# A nanobody on the helices of a DUF465 protein

The surface this nanobody covers is mostly helical, with leucines set among charged and polar side chains. It belongs to a DUF465 domain-containing protein from Polyangiaceae, and the sequence used may be just one domain. All structures and outcomes here are model predictions, and none has been checked by experiment.

Target: MTKQVQLSQGAESGADRLSEVEALHRSLDARIQELARRVYLTPAEQIEVADLKKQKLKLKDEIHALRMGSS

Starting nanobody: EVQLVESGGGLVQPGGSLRLSCAASDYLSSNNAVGWYRQAPGKGREFVAAIIRYGIGAYADSVKGRFTISRDNSKNTVYLQMNSLRAEDTAVYYCAASKNVFGRYKYWGQGTQVTVSS

Here is the predicted structure of the unmutated complex.
Amino acid sequence: MTKQVQLSQGAESGADRLSEVEALHRSLDARIQELARRVYLTPAEQIEVADLKKQKLKLKDEIHALRMGSS
Amino acid sequence: EVQLVESGGGLVQPGGSLRLSCAASDYLSSNNAVGWYRQAPGKGREFVAAIIRYGIGAYADSVKGRFTISRDNSKNTVYLQMNSLRAEDTAVYYCAASKNVFGRYKYWGQGTQVTVSS
Repeated sequence: MTKQVQLSQGAESGADRLSEVEALHRSLDARIQELARRVYLTPAEQIEVADLKKQKLKLKDEIHALRMGSS
Repeated sequence: EVQLVESGGGLVQPGGSLRLSCAASDYLSSNNAVGWYRQAPGKGREFVAAIIRYGIGAYADSVKGRFTISRDNSKNTVYLQMNSLRAEDTAVYYCAASKNVFGRYKYWGQGTQVTVSS
């Protein structure tokens, strides 16, 4: 019988979470830079860039919090 | 409630390839985050890769360039293509999903074994 993993697994380790959030931050930054190199952005891409910039800031704040908690 | 089932694991030689699948019992929108984690014997669970909004993939440094995460929303399935496999990739691989882009993972699969051995 296949067992279902229990909901709400808030037990991710701090070091593992930091690795994930840093990887996400790098990937969002790379996508933002890619879009920034284009001569023209569609309206959807303009919305995407704005959304990614907001999310990148949130990830940076989380990275700082995780690093301070581990220091 | 979402059930996640991993498949595609197995025994493979170093340098080989495998594709893991994470099938969901319920709709996984492009707005949900889906990630892969792995746990080798005697070690803690390690982040491998995640796919989020806009199809953006993120990777641990140890797998970047060798693994590719992708999503097929029509099949409620996320894939992890693993190339150039090494002995240190041996682990149980788990997929996980969250309701929002940056939420903590709420749903986990049971895992699929990947063994890289000559």

Residues are numbered sequentially along each chain, without an antibody numbering scheme. Substitutions are always in the binder, and each design is built from and compared with the best design so far.

## CDR2 and the helical face

Q: Binder Y54 in CDR2 packs against target E48, D51 and L52 and hydrogen-bonds to D51. What does Y54L do?

A: It underperforms in silico and is dropped. No reliable pose emerges. Leucine is hydrophobic but has neither the ring nor the hydroxyl, and these probably matter on such a mixed surface.

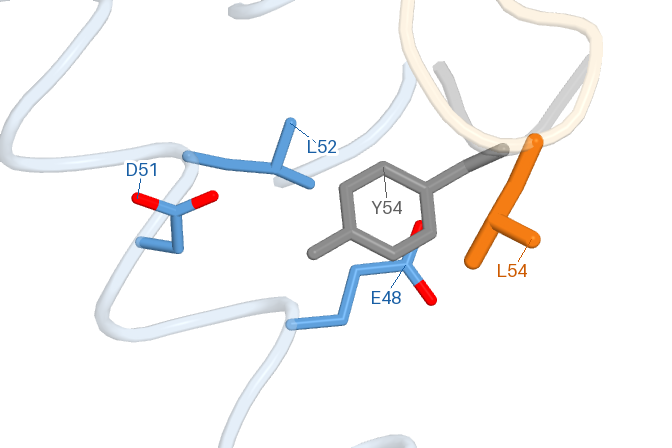
Y54L beside target E48, D51 and L52, with the old side chain gray, the new one orange and target residues blue. Throughout, dashed lines are the polar contacts of just the one model drawn; the description keeps to bonds found in a majority of the models.

Q: G57 in CDR2 makes a backbone hydrogen bond to target S27, while Y107 in CDR3 has no steady partner. How does G57W with Y107S fare?

A: Computed binding goes down, so neither is kept. W57 retains the backbone bond and S107 finds no lasting contact, which leaves the loss unexplained.

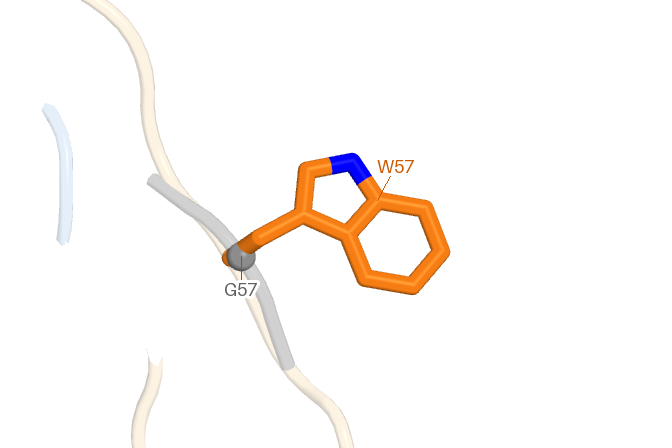
G57W, with no target residue near enough to draw.

Q: In CDR2, R53 forms a salt bridge with target D51, and I56 lies against target S27, L28, R31 and L52. What follows from R53L with I56G?

A: A large predicted loss rules the pair out, and the model cannot place the binder with confidence. Removing both a charge pair and a well-packed side chain is the likely cause, though their shares are unknown.

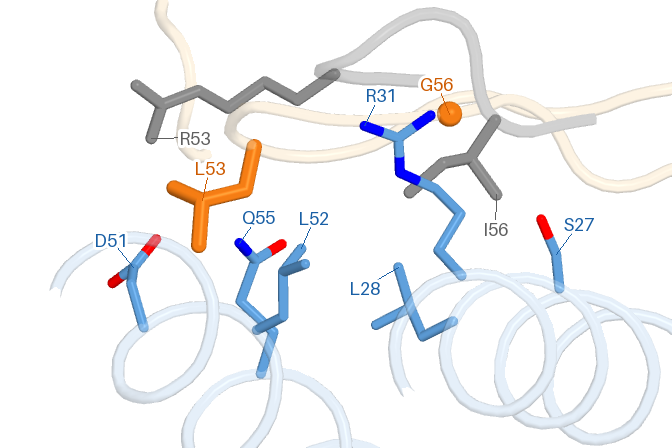
R53L and I56G among target S27, L28, R31, D51, L52 and Q55.

## CDR3 and its surroundings

Q: Y105 in CDR3 packs on target E20 and hydrogen-bonds to it. What happens with Y105E?

A: It outperforms the starting design in silico and is carried forward. E105 rests against target Q9, while binder K106 gains a salt bridge to E20, despite nearing the like-charged target R17. The benefit may come from this neighbor taking over E20.

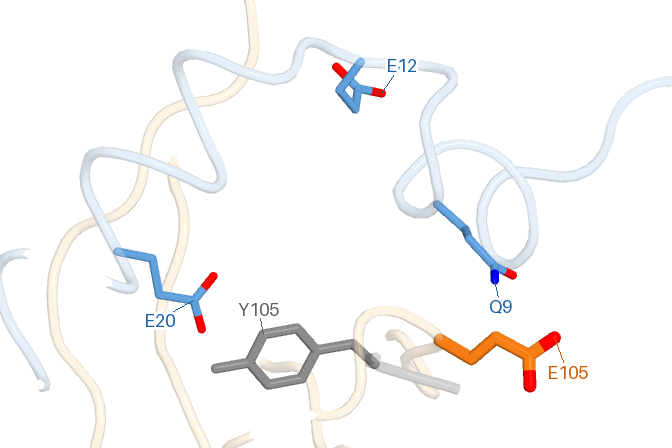
Y105E with target Q9, E12 and E20.

Q: V101 in CDR3 bonds to target R17 through its backbone and packs on target L24 and L59; G103 only grazes R17. What about V101I with G103D?

A: The pair is computed to be favorable, and both stay. I101 keeps the backbone bond and here packs on target Q55 and L59. D103 has no stable partner, and binder I52 loses touch with target L28. Isoleucine may fill the space better, or aspartate may suit the nearby positive charge, but this design cannot separate the two.

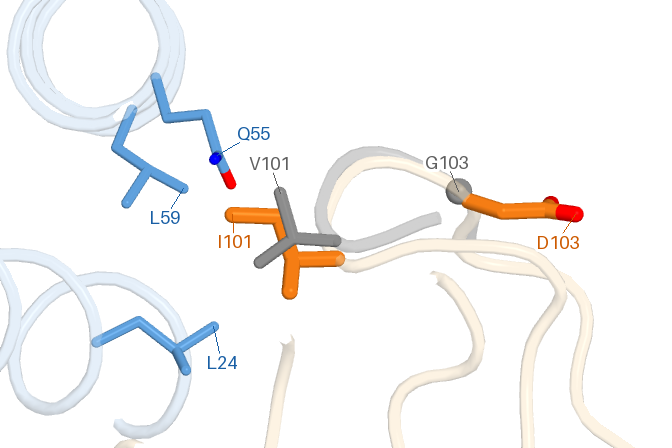
V101I and G103D near target L24, Q55 and L59.

Q: G57 still has its backbone bond to target S27, and F102 in CDR3 lies against target Q55, K58 and L59. What comes of G57T with F102H?

A: This design is superior by the score and becomes the best design so far. T57 preserves the backbone bond. H102 keeps all that packing and adds a hydrogen bond to Q55. A polar ring plausibly suits this partly polar patch, although threonine may also contribute.

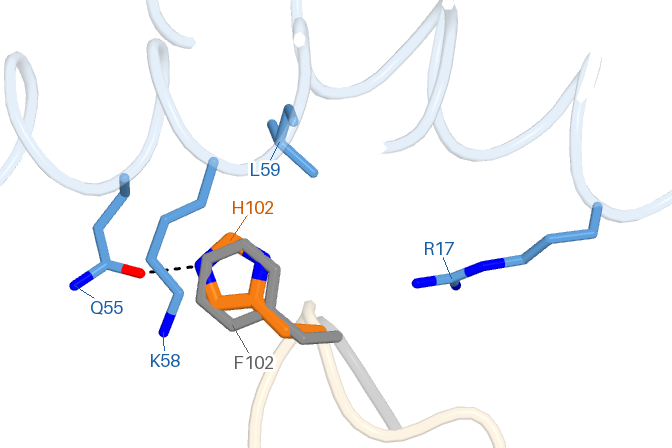
F102H with target R17, Q55, K58 and L59.

Q: Y107 now packs on L7, in a loop of the target. Does Y107E matter?

A: Computed binding is essentially unchanged, and tyrosine stays. E107 makes no steady contact, suggesting that the packing on L7 is worth little.

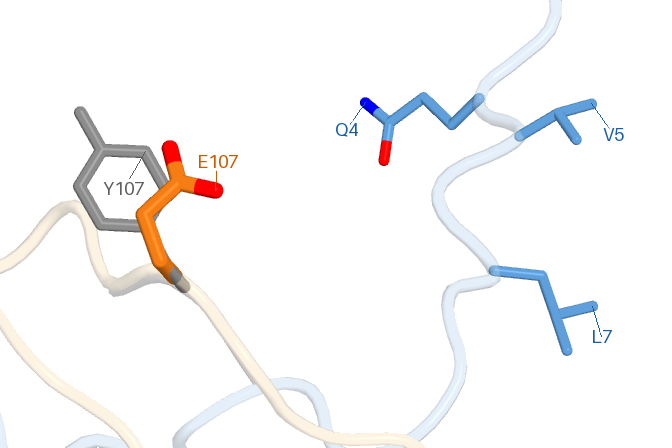
Y107E beside target Q4, V5 and L7.

Q: R104 in CDR3 packs against target R17, bringing two positive charges together. What does R104N do?

A: It scores about level and is not adopted. The pose shifts and N104 has no lasting partner. Relief from repulsion may be offset by lost packing.

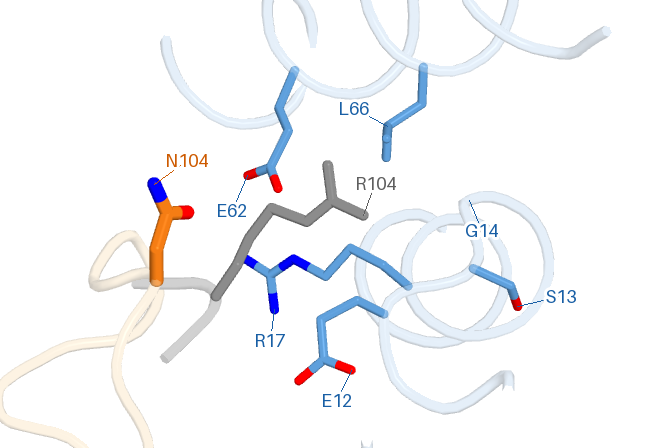
R104N with target E12, S13, G14, R17, E62 and L66.

## Around target L24 and L52

Q: Y54 still packs on target E48, D51 and L52, with its hydrogen bond to D51. How does Y54Q compare?

A: It is far inferior by the score and is discarded. Q54 holds no steady contact, binder R53 loses its salt bridge to D51, and binder I52 leaves target L24. Hydrogen-bonding ability alone seems insufficient; the ring may help seat the whole loop.

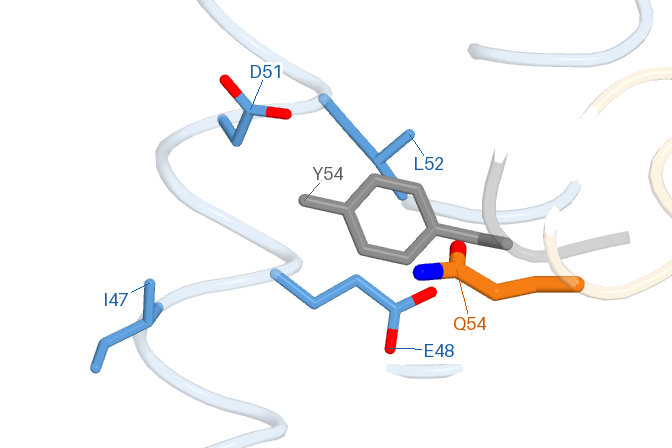
Y54Q beside target I47, E48, D51 and L52.

Q: I52 in CDR2 packs on target L24. I101 now touches target L24 and L59 and keeps its backbone bond to R17. What do I52L and I101V do together?

A: The result is a predicted loss, so both isoleucines remain. L52 of the binder still meets target L24, and V101 packs on L24, Q55 and L59. However, the bond to R17 disappears and binder H102 stops packing on Q55 and L59. Side-chain shape here may set how CDR3 lies, though either substitution could be responsible.

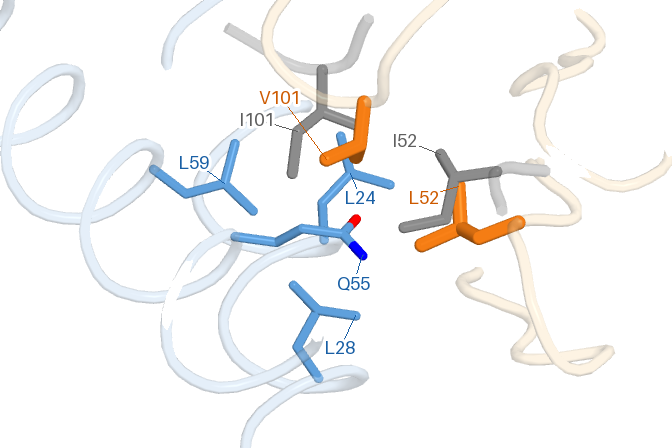
I52L and I101V with target L24, L28, Q55 and L59.

Q: Y54G removes the side chain that meets target E48, D51 and L52. What is the effect?

A: Computed binding falls, and tyrosine is retained. G54 has no stable contact. As with leucine and glutamine, the likely problem is losing a ring that both packs and hydrogen-bonds.

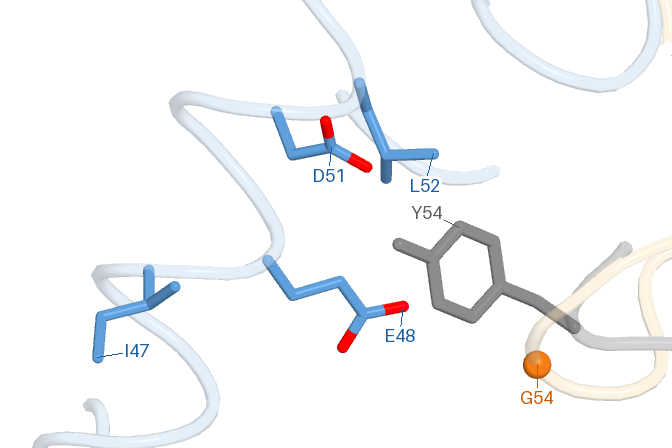
Y54G near target I47, E48, D51 and L52.

Q: A58 in CDR2 sits against target A23 and L24, while I101 contacts target R17, L24 and L59. How does A58Y with I101V fare?

A: It underperforms badly in silico, gives no trustworthy pose and is set aside. Tyrosine may be too large for a position so close to the helix, but the valine could share the blame.

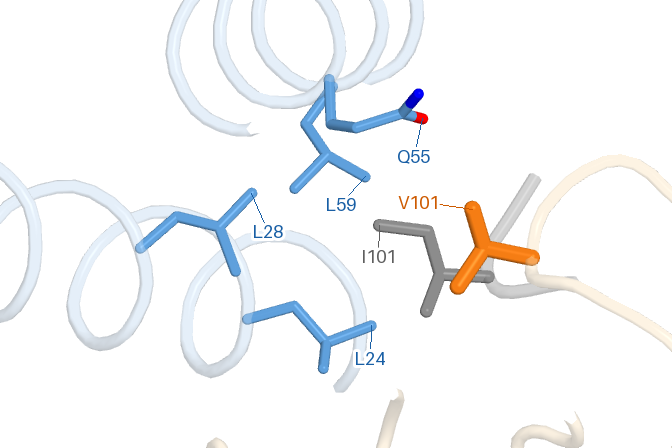
I101V with target L24, L28, Q55 and L59, the variant laid onto the earlier design's pose.

## The rim and the center of the interface

Q: Binder D26 in CDR1 has no steady target contact, and E105 now only brushes target L7. What follows from D26Y with E105M?

A: The pair is computed to be unfavorable and is not kept. Y26 finds no partner and M105 just grazes target E20. Binder H102 gains a backbone bond to target R17, but binder F47 loses target A23, and both I52 and I101 lose target L24. Changes at the rim appear to loosen the central packing.

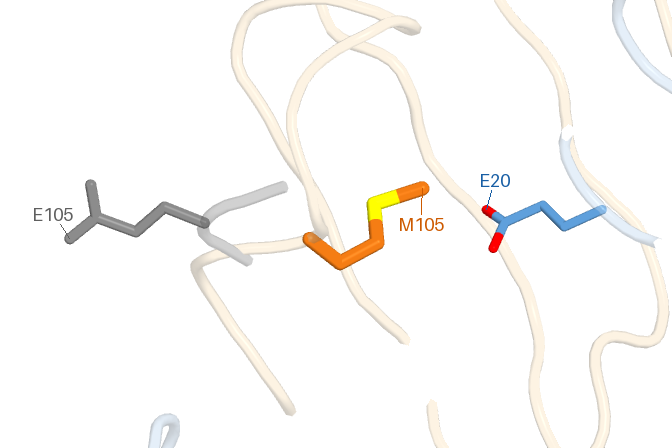
E105M beside target E20, with the old binder laid onto the new pose.

Q: K106 in CDR3 forms a salt bridge with target E20, close to R17, and Y107 packs on target L7. What about K106H with Y107F?

A: Computed binding drops sharply, and both are rejected. The binder adopts a different pose, with H106 packing on target Y40 and T42 and hydrogen-bonding to Y40; F107 has no steady contact. Since Y107E changes little, losing the lysine's salt bridge is the likelier cause.

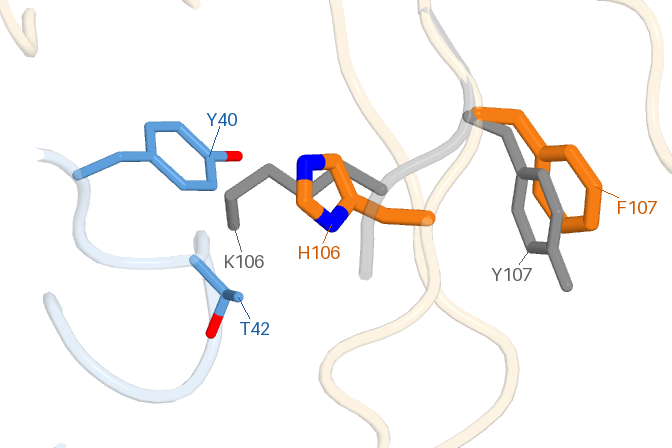
K106H and Y107F with target Y40 and T42, the old binder laid onto the new pose.

Q: Binder L28 in CDR1 has no lasting target contact, while Y54 meets target E48, D51 and L52. What does L28I with Y54G do?

A: This design is inferior by the score and goes no further. Neither new residue holds a contact, and binder I56 loses target L52. Y54G is unfavorable alone, so it probably accounts for the result.

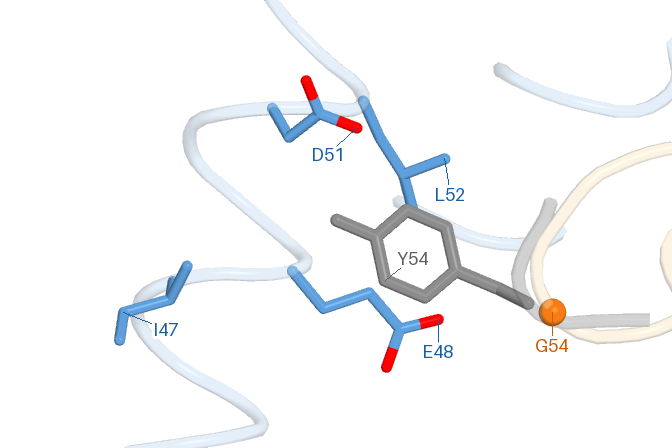
Y54G with target I47, E48, D51 and L52.

Q: A58 packs on target A23 and L24; H102 packs on target Q55, K58 and L59 and hydrogen-bonds to Q55. What comes of A58W with H102W?

A: The predicted loss is large, and neither is kept. W58 still touches A23 and L24. W102 gains a backbone bond to target R17 but, of its former partners, retains only K58. Binder F47, I52 and R104 lose their packing on target A23, L24 and R17, respectively. One or both bulky rings may push the surfaces apart.

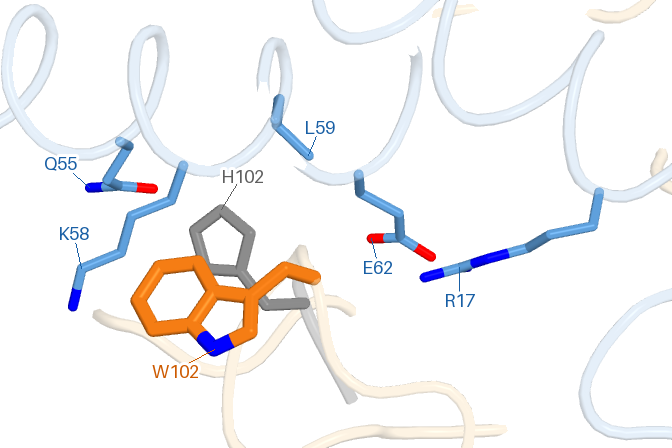
H102W with target R17, Q55, K58, L59 and E62.

## What this target wants from a binder

The best design overall carries G57T, V101I, F102H, G103D and Y105E. It far outperforms the start in silico, and its interface is predicted with confidence.

Final nanobody: EVQLVESGGGLVQPGGSLRLSCAASDYLSSNNAVGWYRQAPGKGREFVAAIIRYGITAYADSVKGRFTISRDNSKNTVYLQMNSLRAEDTAVYYCAASKNIHDREKYWGQGTQVTVSS

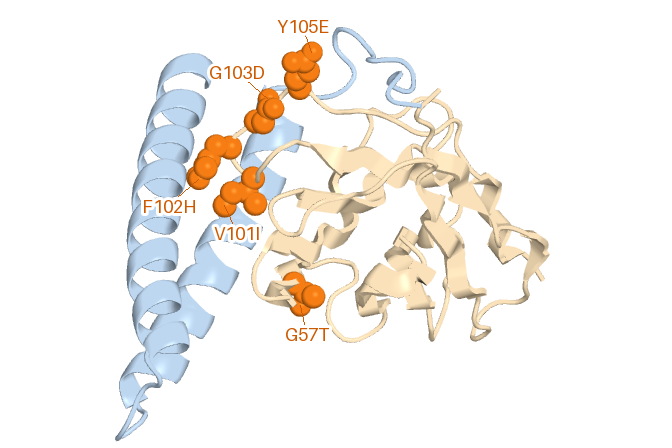
The final complex, with the target pale blue, the binder pale orange and side chains that differ from the start as orange spheres.

In CDR2, the predictions favor tyrosine at 54, packing and hydrogen-bonding around target D51. Beside it, they favor keeping the positive R53 for D51 and the hydrophobic I56 for target L28 and L52. Around target A23, L24 and L59, they favor isoleucines at binder 52 and 101 and a small residue at 58. A modest polar ring at 102 appears to suit target Q55, and a positive K106, accompanied by E105, suits target E20. Much of this evidence comes from paired substitutions, so individual shares remain uncertain.

The framework also contacts the target, with Y37 at E20, F47 at D16, E20 and A23, and D61 paired with R26, but these positions are untested. Binder positions 104 and 107 each tolerate a substitution with little computed effect. The predictions argue against replacing Y54, putting bulky aromatics at 58, or giving up the salt bridges to target D51 and E20.